# Nanobody design against LSm1

The target is the U6 snRNA-associated Sm-like protein LSm1 from Bos taurus.

Target sequence: MNYMPGTASLIEDIDKKHLVLLRDGRTLIGFLRSIDQFANLVLHQTVERIHVGKKYGDIPRGIFVVRGENVVLLGEIDLEKESDTPLQQVSIEEILEEQRVEQQTKLEAEKLKVQALKDRGLSIPRADTLEEY

Starting nanobody, numbered sequentially along the chain: EVQLVESGGGLVQPGGSLRLSCAASGFFLDNDLMSWVRQAPGKGLEWVAVIVWDSGLTDYVDSVKGRFTISRDNAKKSLYLQMNSLRAEDTAVYYCARLSDDPVEPDPDAIDVRGQGTLVTVSS

The two are predicted to dock like this:
């Protein structure tokens, strides 16, 4: 409950664009509207940004309430430098398809790795075997 | 489980005030996200205000900011919306809602539990 100095610092960031990395790996980009002493956040004009390779796509979300316990990283985005990225922005439909293809490619590569281990007599049960589908 | 019952709606003249109440019963977590949403005639749902129950963090849609105040009373398990300086465009059915999951968008898809609504009519 003694985070007032940190809260005061974040109050200066109100209405500035921020990137928020969540514990589950999602990336949110939006304007910080509110913050409290527990680092709970309210973001406005928020998108969820998905990166695949050198491409990214933004899923519009609007207003987003984030509990402080789920925040890994909070950083202000410099609006003048945002357009200087080497990454290509693509449509929501394209980035979701790229993500699906990337996930399928990783699944196929993992199956080949598991088979190669079995061919050499190495077979190790793992918690991630539930993902073979 | 959680049930939400709104009250306090009615007919009021422009510039007037109303206080909406929402009584919660059943299981109620201290970390819940609670909200008021509204639906004007012929329109979709519009998010109005949100409160993080345990901390009291609030936010509002810009069209009501400075006129409406969301609050809660933990002892009574009640959520309130004080509406001042009412305008004709505030006419709507107002719903008390609990929002699911964290992080959450306060939109119709995020509503976990919603009451029956209370009608607010602002007419000159």
């Amino acid at each position: 409950m003694n985070y007032m100095p940190g809260t005061a610092s974040l109050i200066e960031d109100i209405d500035k664009k921020h990137l928020v990395l969540l514990r589950d790996g999602r990336t949110l980009i939006g304007f910080l509207r509110s913050i409290d002493q527990f680092a709970n956040l309210v973001l406005h004009q928020t998108v969820e940004r998905i990166h695949v390779g050198k491409k990214y796509g933004d899923i519009p979300r609007g207003i987003f309430v984030v509990r402080g316990e789920n925040v890994v990283l909070l950083g202000e985005i410099d609006l003048e430098k945002e357009s200087d990225t080497p990454l290509q922005q693509v449509s929501i439909e394209e980035i979701l398809e790229e993500q699906r293809v990337e996930q399928q490619t990783k699944l196929e590569a993992e199956k080949l790795k598991v088979q190669a281990l079995k061919d050499r007599g190495l077979s190790i049960p793992r918690a991630d075997t539930l993902e073979e589908y | 489980e959680v049930q939400l019952v709104e009250s306090g709606g009615g007919l009021v003249q422009p510039g007037g005030s109303l206080r909406l109440s929402c009584a919660a019963s059943g299981f109620f977590l201290d970390n819940d996200l609670m909200s008021w949403v509204r639906q004007a005639p012929g329109k979709g749902l519009e998010w109005v205000a949100v409160i993080v129950w345990d901390s009291g963090l609030t936010d509002y849609v810009d069209s009501v900011k400075g006129r409406f105040t969301i609050s809660r009373d933990n002892a009574k398990k009640s959520l309130y919306l004080q509406m001042n300086s009412l305008r004709a465009e505030d006419t709507a059915v107002y719903y008390c809602a609990r929002l699911s999951d964290d992080p959450v968008e306060p939109d119709p898809d995020a509503i976990d539990v919603r009451g029956q609504g209370t009608l607010v009519t602002v007419s000159s």

None of these binders has been made or assayed; all structures and binding effects are predictions.

## 1. E105→R

E105→R, in CDR3, leaves the prediction essentially unchanged. Neither the starting nanobody nor this variant can be placed reliably on the target, so no contacts explain the result. The starting sequence remains the working design.

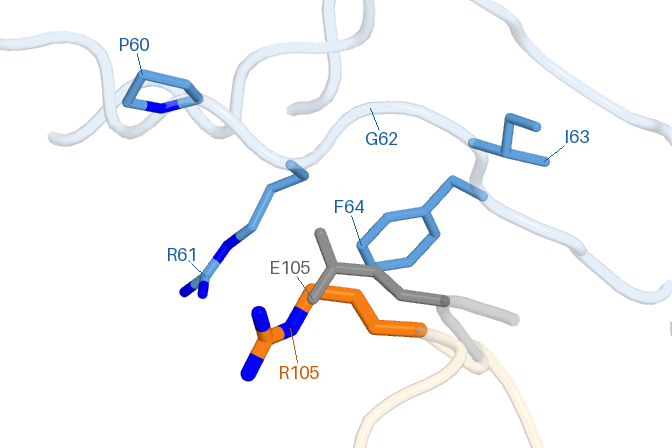
E105→R beside target R61, G62 and F64, with the old side chain gray, the new one orange and target residues blue. The close-ups each come from a single predicted structure, whose polar contacts are dashed; the discussion ignores those that don't recur across predictions.

## 2. N31→I, D32→P, D54→E

Combining N31→I and D32→P in CDR1 with D54→E in CDR2 makes no appreciable difference to predicted binding. The binding mode is still uncertain, and the mutations are dropped.

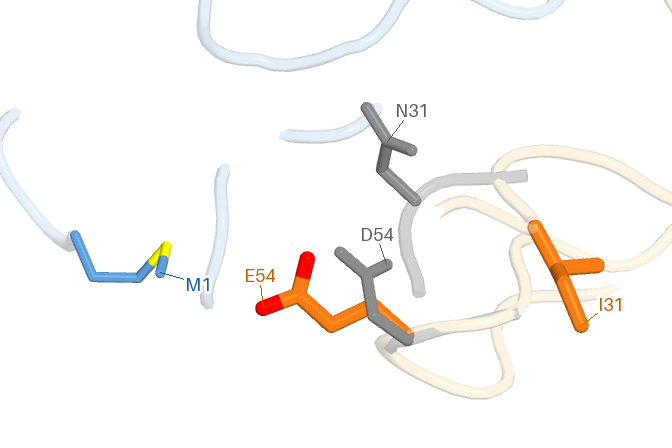
N31→I and D54→E with target M1, the old binder superimposed on the new pose.

## 3. E105→R, P106→L

With E105→R and P106→L in CDR3, the nanobody is predicted to bind more tightly, and both mutations enter the working design. A defined pose emerges: binder L106 forms a backbone-to-backbone hydrogen bond with target I63 and rests against I63 and V65 on a target strand. Binder R105 lies against target F64 and R61, despite sharing the latter's positive charge.

Since E105→R alone changes little, the leucine appears to make the difference. Proline lacks an amide hydrogen and restricts the backbone, so replacing it plausibly lets CDR3 pair with the strand.

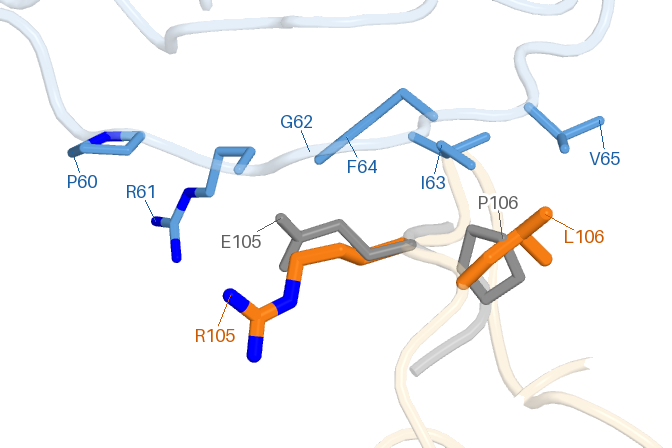
E105→R and P106→L along target residues P60 to V65.

## 4. D54→E, P103→V, A110→N

The variant carrying D54→E in CDR2 plus P103→V and A110→N in CDR3 comes out slightly ahead in the prediction, and all three are kept. Binder V103 retains proline's contacts with target L22, F64 and V66, trading R26 for N70. Positions 54 and 110 make no persistent contact before or after.

Target R67 also gains packing from binder L33 and a main-chain hydrogen bond with binder D102. Valine may favor strand pairing, but its contribution is not isolated.

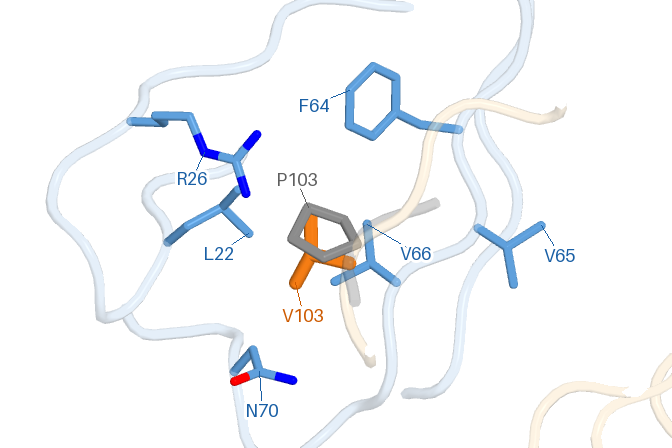
P103→V among target L22, R26, F64, V66 and N70.

## 5. L33→V

L33→V, in CDR1, comes out level in the prediction and is not adopted. Either side chain touches target V65 and R67. Binder Y60 gains a backbone hydrogen bond to target R33, and binder D102 a salt bridge to target R67, while binder V52 and L106 lose contact with target N40 and V65, respectively. These shifts may cancel.

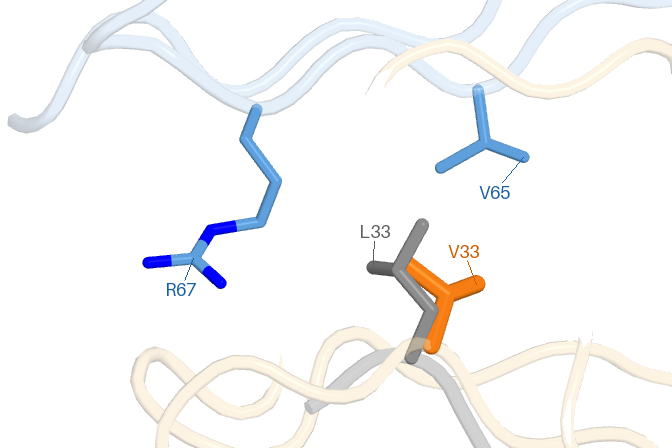
L33→V next to target V65 and R67.

## 6. N31→D, L33→A, L57→R

Together, N31→D and L33→A in CDR1 and L57→R in CDR2 are expected to hurt binding, so the working design stands. Beforehand, binder N31 contacts target R67, binder L33 touches target V65 and R67, and binder L57 nestles among target S34, D36, N40 and L41. Afterwards, no reliable pose remains. Losing two leucines may remove important packing, though the three effects cannot be separated.

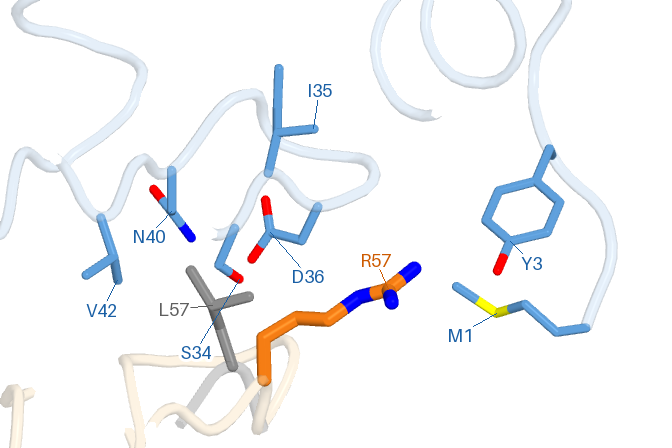
L57→R with target S34, I35, D36, N40 and V42.

## 7. V104→I, L106→T

The CDR3 pair V104→I and L106→T comes out behind in the prediction and is discarded. In the working design, V104 and L106 pair through their backbones with target V65 and I63; the variant has no dependable placement. Smaller, polar threonine may cover those hydrophobic residues poorly, although the bulkier isoleucine could also contribute.

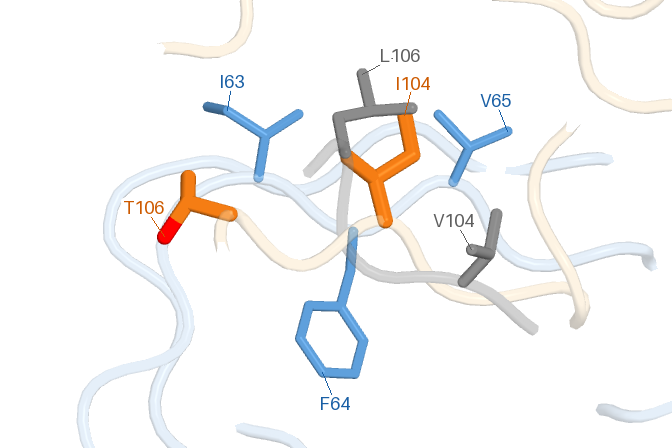
V104→I and L106→T opposite target I63, F64 and V65.

## 8. L57→K

With L57→K alone in CDR2, the nanobody is predicted to bind far more weakly, and leucine stays. Its packing against target S34, D36, N40 and L41 gives way to an uncertain pose. Although target D36 offers a negative charge, this site seems to prefer a branched hydrophobic side chain to a long cationic one, consistent with the arginine in variant 6.

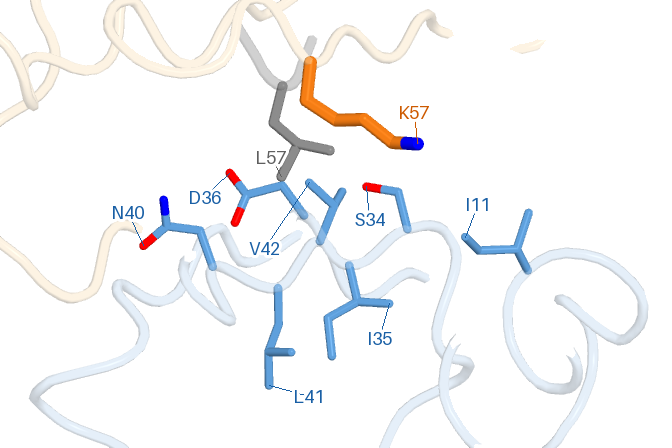
L57→K amid target S34, D36, N40 and L41.

## 9. N31→D

On its own, N31→D in CDR1 is expected to help slightly, and it joins the working design. Asparagine's packing and backbone hydrogen bond to target R67 are replaced by a salt bridge to the same loop residue, and binder D102 gains a hydrogen bond to target N70. Charge complementarity probably accounts for the gain, which suggests that variant 6 suffers from its other mutations.

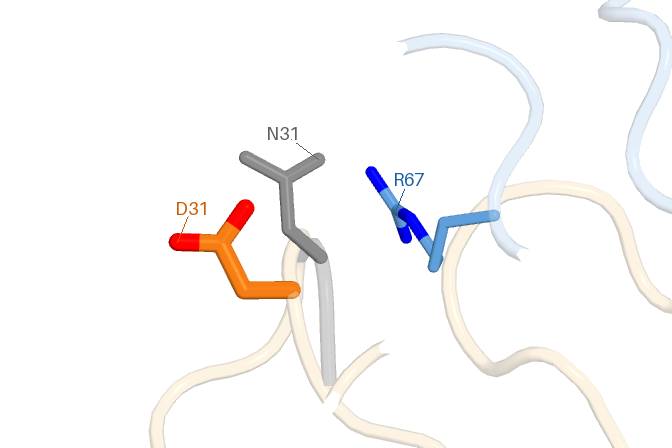
N31→D beside target R67.

## 10. L33→V

Repeated alongside D31, L33→V again leaves predicted binding about the same, and leucine is retained. Valine still reaches target V65 and R67. That arginine gains packing from binder D31 and swaps a salt bridge with binder E54 for one with binder D102, which loses its hydrogen bond to target N70. Either aliphatic residue appears adequate here.

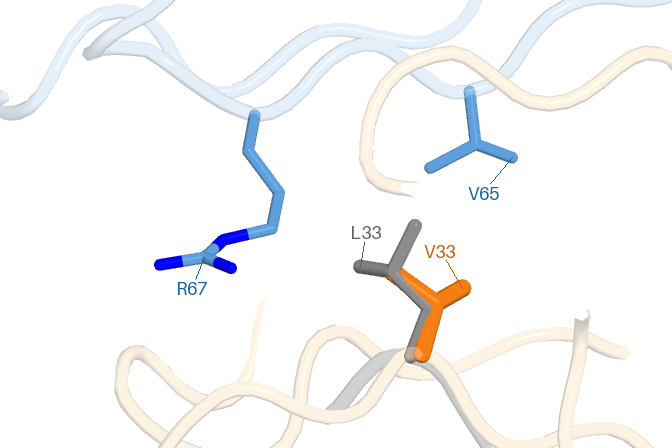
L33→V with target V65 and R67.

## 11. R105→E

R105→E, restoring the original CDR3 residue, comes out ahead in the prediction and is carried forward. Glutamate keeps the packing against target R61 and F64, adds a hydrogen bond to the backbone of target G62, and no longer sets a positive charge beside R61. Relieved repulsion and the new bond are the likely reasons. Variant 1 presumably shows no such preference because a defined interface is lacking there.

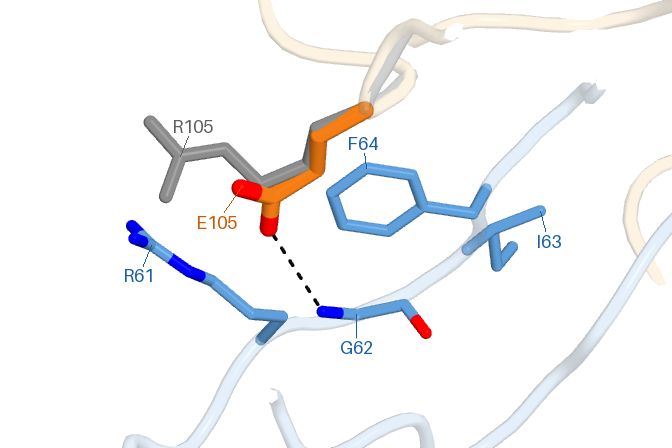
R105→E near target R61, G62 and F64.

## 12. E105→N, I111→F

E105→N with I111→F, both in CDR3, gives a nanobody predicted to bind more weakly, and neither is kept. Binder N105 still touches target F64 but loses R61 and the bond to G62. Position 111 has no lasting target contact with either residue.

Elsewhere, binder D31, V50 and S55 lose their respective salt bridge, packing and hydrogen bond to target R67, V65 and N40, while binder K65 gains contact with target R33. Asparagine may be too short, but an indirect effect of phenylalanine remains possible.

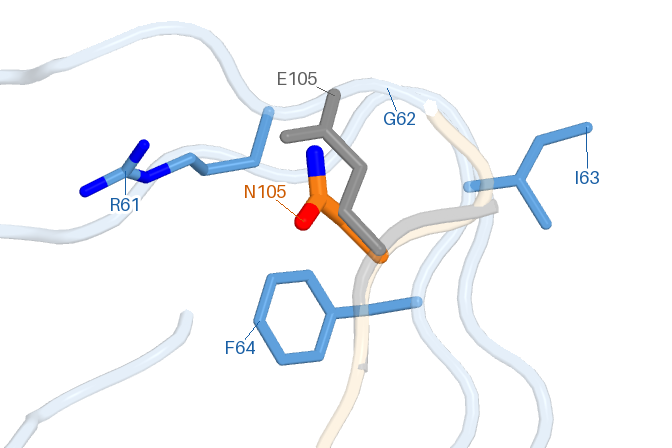
E105→N alongside target R61, G62 and F64.

## 13. V50→W, V104→L

V50→W in CDR2 and V104→L in CDR3 put this variant far behind in the prediction, so both valines remain. Each ordinarily meets target V65, V50 by packing and V104 by backbone pairing, whereas the variant cannot be positioned with confidence. Tryptophan may crowd the interface, or position 104 may need valine, since variant 7 also alters it.

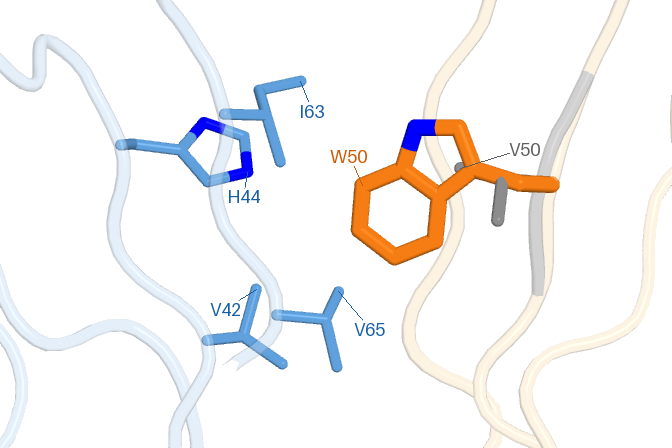
V50→W with target V42, H44, I63 and V65, the old binder overlaid on the new pose.

## 14. V52→I

V52→I, in CDR2, is expected neither to help nor to hurt, and is left out. Isoleucine keeps valine's contact with target N40 and also reaches V65 and R67. Binder D31 gains packing against target R67, but binder S55 loses contact with target F38, and binder T58 its backbone hydrogen bond to target S34. The added packing may come at the expense of the rest of CDR2.

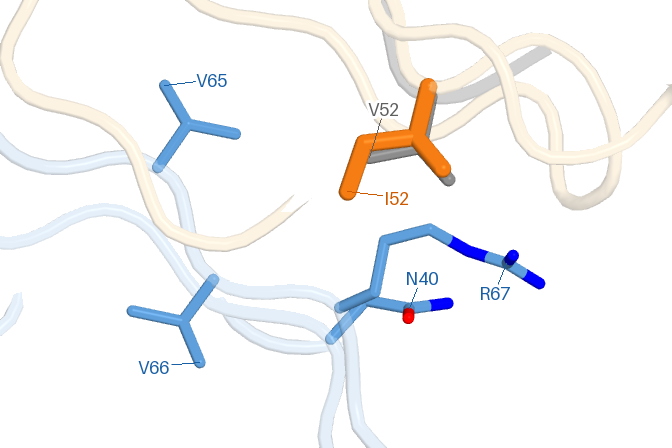
V52→I near target N40, V65 and R67.

## 15. L57→S, T58→H, D102→I

L57→S and T58→H in CDR2, with D102→I in CDR3, are expected to hurt binding severely, and the working design is unchanged. In that design, L57 lies against target S34, I35, D36, N40 and L41, and binder T58 makes a backbone hydrogen bond to S34. Binder D102 hydrogen-bonds to target R67 and N70, albeit near the target's like-charged E69.

The variant has no trustworthy pose. Losing L57 is a plausible cause given variant 8, but the other mutations may share responsibility.

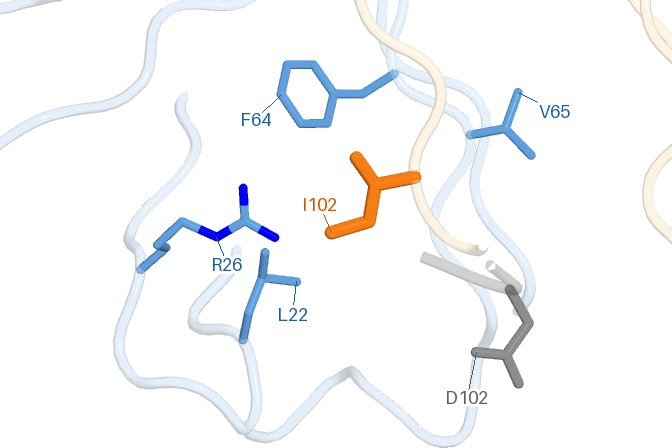
D102→I with target L22, R26, F64 and V65, the old binder superimposed on the new pose.

## Final design and what the predictions favor

The best design is variant 11, which differs from the start by N31→D, D54→E, P103→V, P106→L and A110→N. It comes out far ahead of the start in the prediction, with moderate confidence in its modelled interface.

Final sequence: EVQLVESGGGLVQPGGSLRLSCAASGFFLDDDLMSWVRQAPGKGLEWVAVIVWESGLTDYVDSVKGRFTISRDNAKKSLYLQMNSLRAEDTAVYYCARLSDDVVELDPDNIDVRGQGTLVTVSS

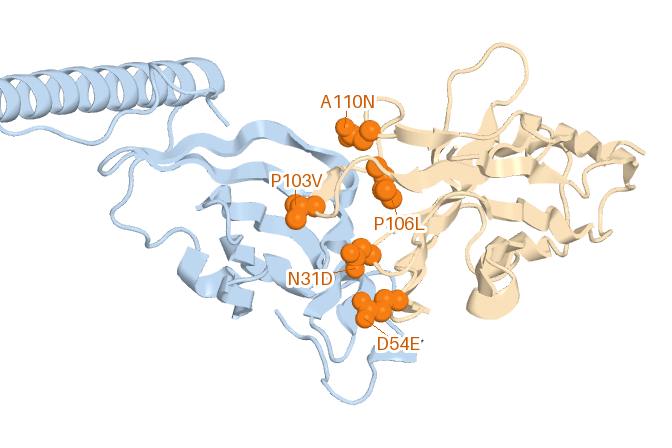
The final complex, with the target pale blue, the binder pale orange and side chains that differ from the start as orange spheres.

The predictions favor a CDR3 that runs along a target strand, with binder D102, V104 and L106 pairing through their backbones with target R67, V65 and I63. Leucine suits position 106, glutamate suits 105 beside target R61, and valine at 103 covers target F64 and V66.

In CDR2, the predictions favor hydrophobic L57, flanked by hydrogen bonds from binder S55 and T58. Acidic side chains complement the target's arginines: binder D31 and E54 meet R67, and binder D59 and D62 meet R33. Binder position 33 accepts leucine or valine, and 52 valine or isoleucine.

The predictions argue against proline at 106 and positive charge at 57 or 105. Larger residues at 50 and 104, threonine at 106 and loss of D102 also look unfavorable, though that evidence comes only from combined mutations.